# A nanobody against an aldehyde-activating protein

The target was an aldehyde-activating protein from an unclassified Rhizobacter.

Target sequence: MHQGSCHCGAVRLTLPSTPEVATDCNCSLCRRIGGPWVYFEFGTVTIEGHPGSTEAYVQGDKTLRTIRCRHCGCVTHWEPIDVKAGARHGVHLGNFDPRLIASVRVRKFDGADTWKFLDE

Starting nanobody, numbered sequentially along the chain: QVQLQESGGGLVQAGGSLRLTCALSERSYNLLAIGWFRQPPGKEREFVASLMWFDIGGHYTDSVKGRFTISRDNAENTLYLQMNSLKTEDTAVYYCAARDLDSTSGRGGADYWGQGTQVTVSS

The two are predicted to dock like this:
Amino acid sequence: MHQGSCHCGAVRLTLPSTPEVATDCNCSLCRRIGGPWVYFEFGTVTIEGHPGSTEAYVQGDKTLRTIRCRHCGCVTHWEPIDVKAGARHGVHLGNFDPRLIASVRVRKFDGADTWKFLDE
Amino acid sequence: QVQLQESGGGLVQAGGSLRLTCALSERSYNLLAIGWFRQPPGKEREFVASLMWFDIGGHYTDSVKGRFTISRDNAENTLYLQMNSLKTEDTAVYYCAARDLDSTSGRGGADYWGQGTQVTVSS
């Protein structure tokens, strides 16, 4: 069972399973906040301290929001604004033990230019 | 399965404008990227423009920067490509494309493709 948190511990995440693959993408937000991201069915990641200790950033077409700890600023996850059947959400893996990141295949996605996964 | 349907192609004189439309069957938050590719006559399909999931603005191949604008309408689940100051070299079949959130393919390009819409720019 994999547990992570923001730096100050106010927001805590528990993954429903061990991720095998994570995505590190080069979009304008991701190059500022880092990654990588893992994705799960919405509602399957246990997130303690959200929404009570978090703030949201809504951008672009306003379909989703990124979530950060209001105290330490760490981006912990993202979620859709209008949750429908089949919706997913993403978890920022930087909030987990580095050994988890080392065990996961991280794919660098070049969405800005080639739409290829780099270094594969 | 994501379905993509393009429209808005046609014949236009150089210097003119067209707006391409792509209707998507899948919500944008389930896609890693959405965008446009084109296949000029006798050439391979090439990247034109994209919006990645968190992007506020689009990404463009150099030859279209400043002339083309990619945008989307979340309420109608629709992607647009506004093409201004068209040149004869912009003549191509234009494809709407998407990369799945959970894409595992190492293959370049996209996971889903539309059928394409022809854009012809005459001198």

All structures and binding outcomes here were computed from models of the complex, not measured.

## CDR2, CDR3 and their target contacts

Each mutant was compared with the template, the best design up to that point. For the binder carrying D55Y in CDR2, predicted association was disfavored relative to the template. Asp55 had packed against target Cys27 and hydrogen-bonded to both the backbone and side chain of target Ser28. The mutant gave no reliable pose, but a bulky ring probably could not reproduce those short polar contacts.

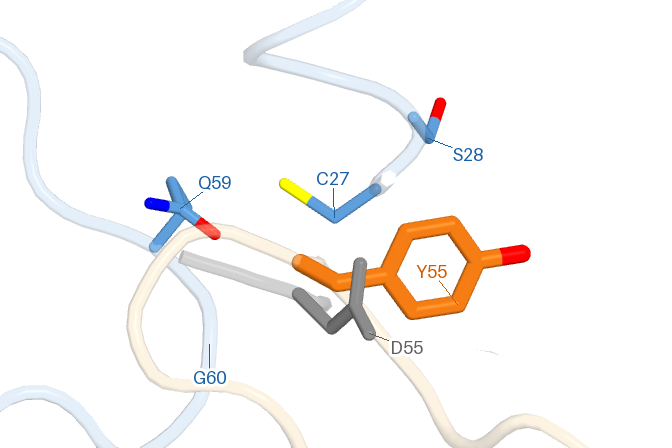
D55Y near target Cys27 and Ser28, with the old side chain gray, the new one orange and target residues blue. In every panel, a dashed line is a polar contact in that particular model; some don't hold up in repeat predictions, and the text doesn't count them.

The L101Y mutant, altered in CDR3, was predicted to bind more weakly than the template. Leu101 had rested against target Tyr39, Trp78 and Arg88. Tyrosine may have been too large for that space, although the complex was too uncertain to show it.

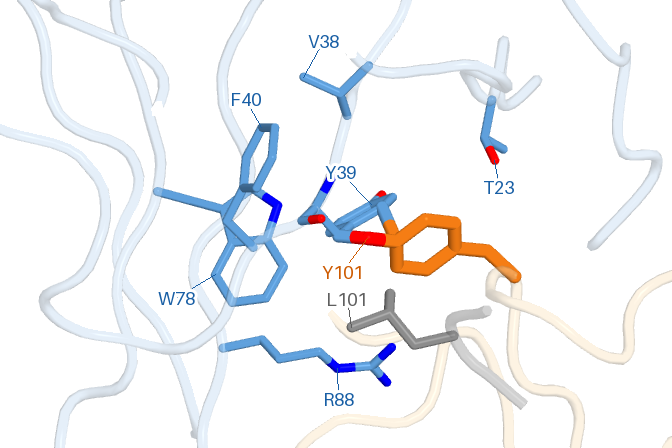
L101Y among target Tyr39, Trp78 and Arg88.

L101K was a predicted loss for binding. No dependable pose emerged, but lysine would have brought a positive charge beside target Arg88, where leucine had offered a nonpolar surface.

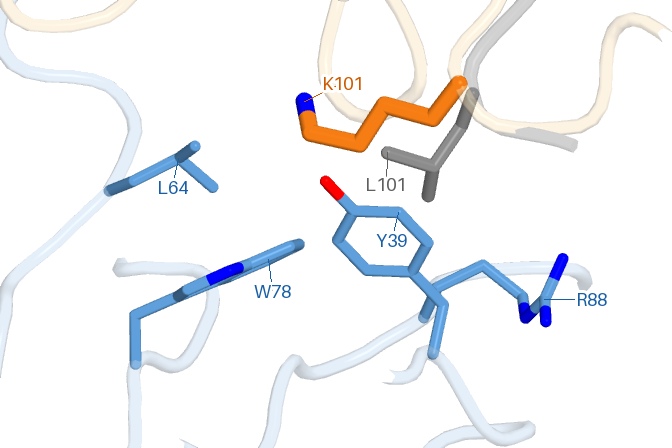
L101K with target Tyr39, Leu64, Trp78 and Arg88.

As a result of H59F in CDR2 and G108N in CDR3, predicted affinity decreased. His59 had packed on target Ala112, while Gly108 only grazed target Trp115 and Lys116. The mutant could not be placed with confidence, and neither replacement could be blamed individually.

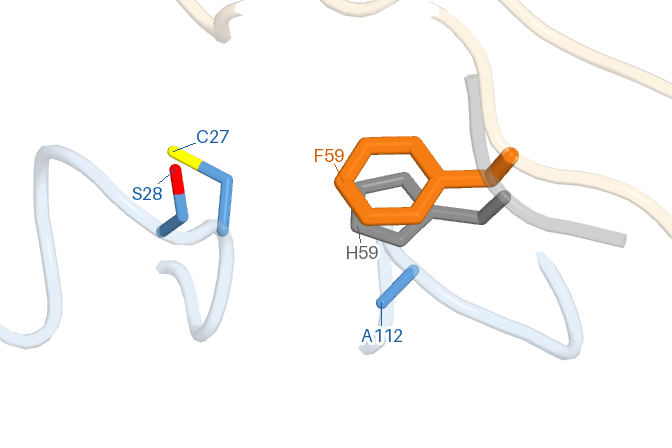
H59F near target Cys27, Ser28 and Ala112.

All told, the L101P mutant was predicted to bind about as well as the template, and it was not kept. Proline retained the packing on target Tyr39 and Arg88, lost Trp78, and made a backbone hydrogen bond to target Thr23. Binder Asn30 picked up contact with Trp78 but lost its bond to target Gly86. Together with the tyrosine and lysine results, this suggested that position 101 suited compact, nonpolar residues.

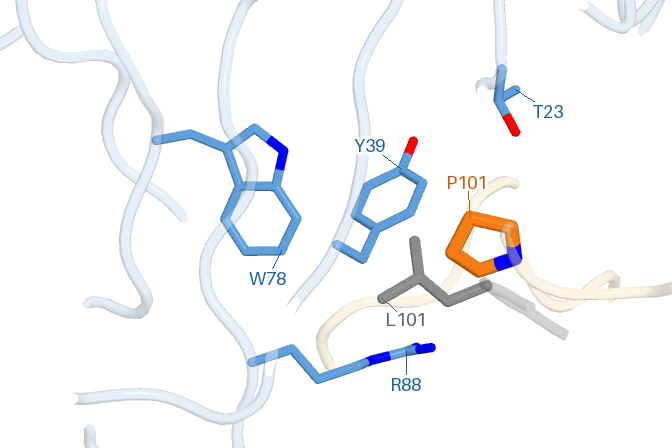
L101P beside target Thr23, Tyr39, Trp78 and Arg88.

For the binder carrying D55S, modelled association was less favorable than for the template, and its pose was unresolved. Serine is small and polar, so bulk alone could not explain both losses at position 55. The reach and hydrogen-bond acceptors of the carboxylate probably mattered to target Ser28.

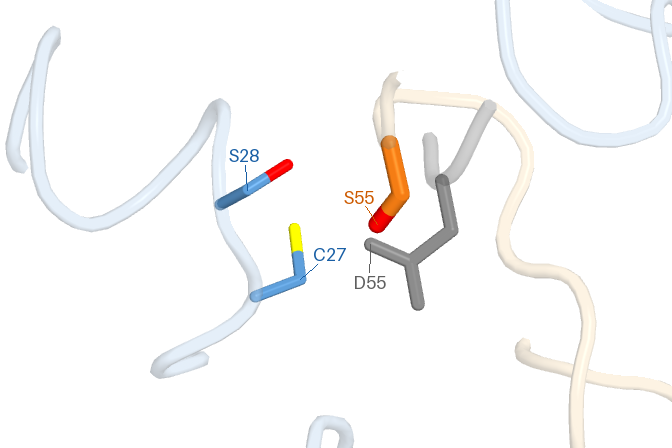
D55S next to target Cys27 and Ser28.

## Around target Phe109 and Phe117

Binding of the CDR1 mutant L32S was computed to be weaker than that of the template. Leu32 had lain against target Thr23 and Phe109. No trustworthy model resulted, but a short hydroxyl side chain would presumably have left that greasy surface poorly covered.

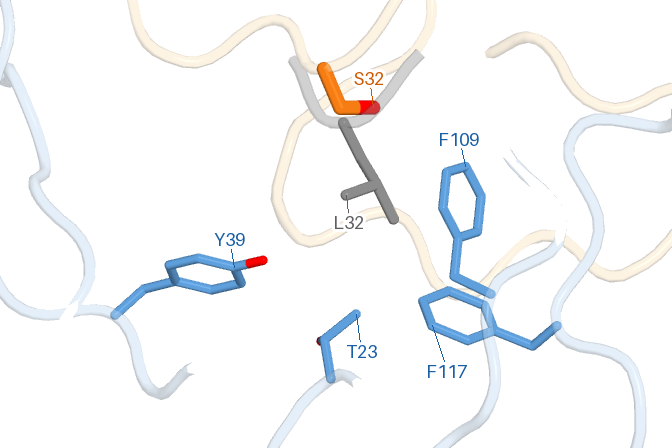
L32S with target Thr23, Tyr39, Phe109 and Phe117.

S103L in CDR3 was a predicted loss for binding. Ser103 had packed on target Phe117 while its backbone hydrogen-bonded to target Arg107. The mutant's placement was uncertain; the larger side chain may have kept the loop from approaching so closely.

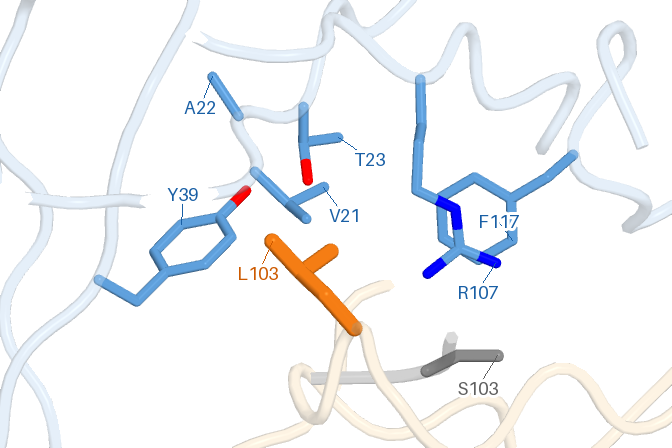
S103L near target Thr23, Tyr39, Arg107 and Phe117.

With S103Y, expected affinity also decreased, again without a credible pose. An aromatic ring might in principle have stacked with target Phe117, but the two results together suggested little room at position 103. The starting design remained the template.

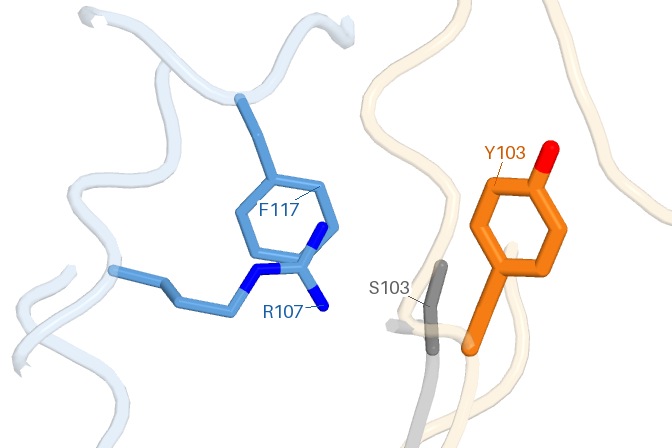
S103Y beside target Arg107 and Phe117.

## The target's aromatic surfaces

All told, the mutant combining I34Q in CDR1 and W53N in CDR2 was predicted to bind more strongly, and it became the template. Position 34 only brushed target Trp115 before and after. Trp53 had packed on target Tyr39, Leu64 and Trp78, whereas asparagine touched only Leu64.

Meanwhile, binder Ser28 gained a hydrogen bond to target Asp61, binder Tyr29 reached target Leu64, and the backbone of binder Asn30 bonded to target Arg88. Removing the large indole may have let CDR1 settle closer, though the two replacements were not tested separately.

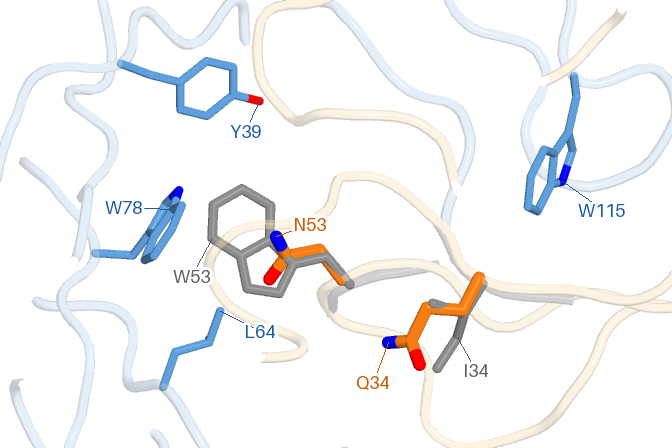
W53N and I34Q with target Tyr39, Leu64, Trp78 and Trp115.

For the binder carrying A97N in CDR3, predicted association was strongly disfavored relative to the template. Ala97 had packed on target Trp115, but asparagine scarcely touched it, and the pose shifted. Binder Asn53 made new contacts with target Asp61, while binder Ser28 lost its hydrogen bonds to target Asp61 and Thr63, and binder Arg27 left target Lys84. A larger, polar group apparently fitted poorly against the indole, with effects reaching CDR1.

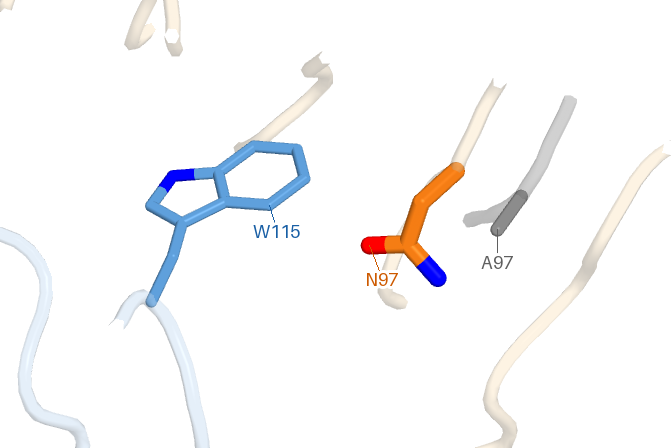
A97N beside target Trp115.

The CDR3 mutant D102Q was predicted to bind more strongly than the template and took its place. Asp102 had formed a salt bridge with target Arg88 in the starting design, but in the template it made only glancing contact with Arg88 and Tyr39. Glutamine packed on target Tyr39 and hydrogen-bonded to its backbone and to Arg88. Its extra length and ability to both donate and accept hydrogen bonds probably let it span the two. Binder Tyr29 also gained packing on target Trp78.

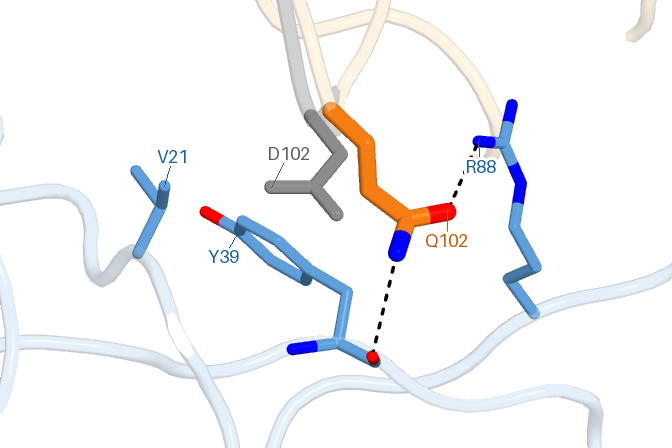
D102Q among target Val21, Tyr39 and Arg88.

Q34V with N53L was binding-neutral in the prediction, and the pair was not kept. Position 34 stayed marginal to target Trp115. Leu53 added target Trp78 to the Leu64 contact, but binder Asp55 lost its hydrogen bonds to target Ser28. The added packing and lost bonds may have cancelled out.

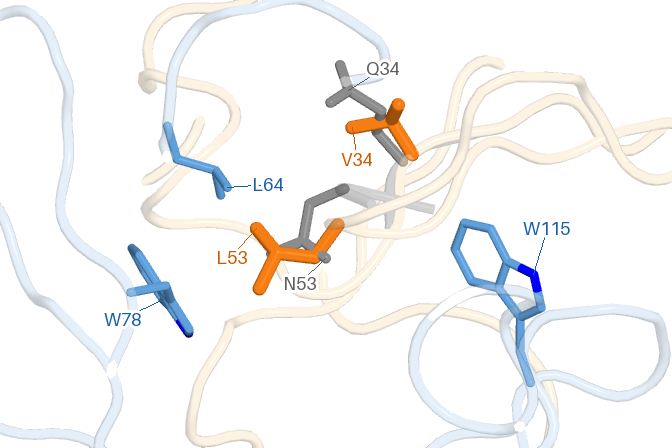
N53L and Q34V with target Leu64, Trp78 and Trp115.

As a result of L32Y in CDR1 and G109A in CDR3, computed affinity fell sharply. Tyr32 kept leucine's contacts with target Thr23 and Phe109 but traded Phe117 for Cys25. Binder position 109 remained at the fringe of target Trp115. Binder Tyr29 lost its packing on target Thr63 and Trp78, although hydrogen bonds appeared from binder Ser50 to target Trp115 and from binder Arg107 to target Glu120. The ring may have displaced CDR1, or alanine may have restricted the CDR3 backbone; the paired replacements left this open.

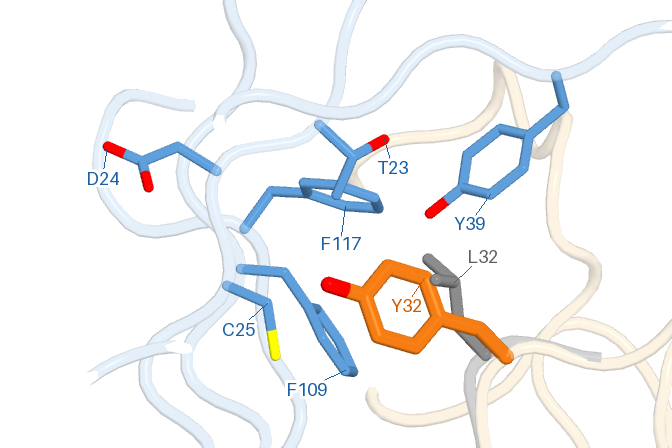
L32Y near target Thr23, Cys25, Phe109 and Phe117.

All told, the CDR2 mutant F54L was predicted to bind more tightly, and it became the template. Phe54 had touched target Cys27, Leu29, Cys30, Trp37, Leu64 and Trp78, while leucine concentrated on Trp37, Leu64 and Trp78. Binder Ser50 gained a hydrogen bond to target Trp115, and binder Tyr29 lost contact with Trp78. These contacts did not clearly explain the gain, though the smaller side chain may have relieved crowding.

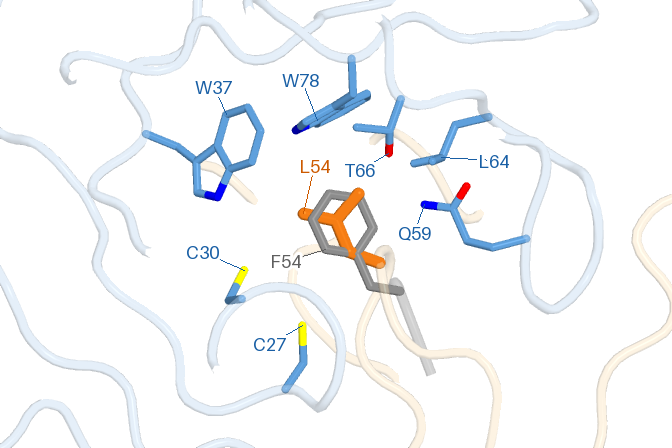
F54L among target Cys27, Cys30, Trp37, Leu64 and Trp78.

## Beside target Lys116

For the binder carrying G108W in CDR3, predicted association was favored over the template, and the replacement was kept. Gly108 had made no steady contact, whereas tryptophan packed on target Lys116, whose long, positively charged side chain can pair well with an indole. Binder Arg107 gained a backbone-to-backbone hydrogen bond with target Phe117, although it also came near the like charge of Lys116. Binder Tyr29 regained target Trp78 but lost its bond to Lys84, binder Ser50 lost its bond to Trp115, and binder Phe47 left target Ala112. The new packing and backbone pairing probably outweighed these costs.

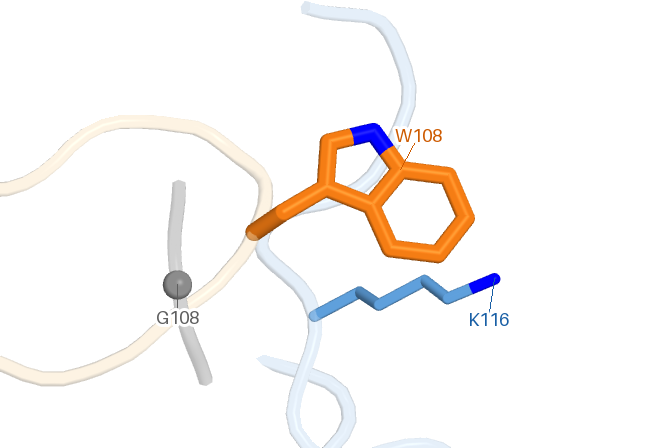
G108W against target Lys116.

## What the target favored

The best design carried I34Q, W53N, F54L, D102Q and G108W. Its interface was modelled with confidence, and it was predicted to bind far better than the starting nanobody.

Final sequence: QVQLQESGGGLVQAGGSLRLTCALSERSYNLLAQGWFRQPPGKEREFVASLMNLDIGGHYTDSVKGRFTISRDNAENTLYLQMNSLKTEDTAVYYCAARDLQSTSGRWGADYWGQGTQVTVSS

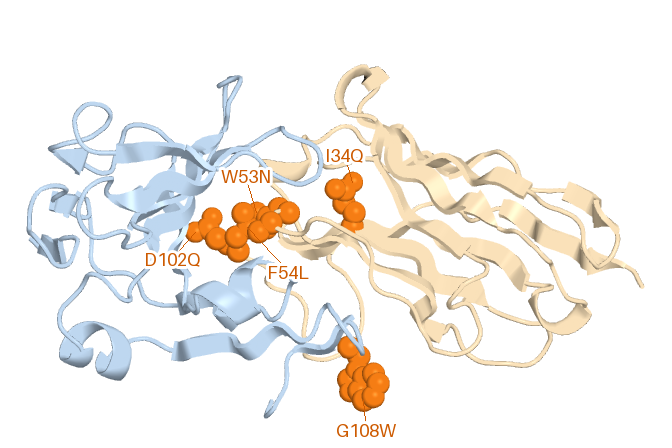
The final complex, with the target pale blue, the binder pale orange and side chains that differ from the start as orange spheres.

The predictions favored close nonpolar packing on the target's aromatic residues. Binder Leu32, Ala33, Met52 and Arg99 covered target Phe109, while Ala33, Phe37, Phe47 and Arg99 surrounded target Trp115. Binder Tyr29, Leu54 and Leu101 met target Trp78. Leucine was preferred to phenylalanine at 54, and leucine or proline suited 101. The one place where an added aromatic ring helped was 108, facing target Lys116.

Polar positions appeared to need the right reach: binder Asp55 for target Ser28, and binder Gln102 for target Tyr39 and Arg88. Binder Asp100 and Arg72 supplied salt bridges to target Arg88 and Asp61, respectively, while binder Ser28 and Asn30 anchored CDR1 through hydrogen bonds. Position 53 did not seem to need a large side chain, and 34 contributed little direct contact.

The predictions argued against tyrosine or serine at 55, tyrosine or lysine at 101, serine at 32, bulky residues at 103, asparagine at 97, and the pairs H59F with G108N and L32Y with G109A. Overall, they favored side chains that fitted without disturbing neighboring contacts over those that simply touched more of the target.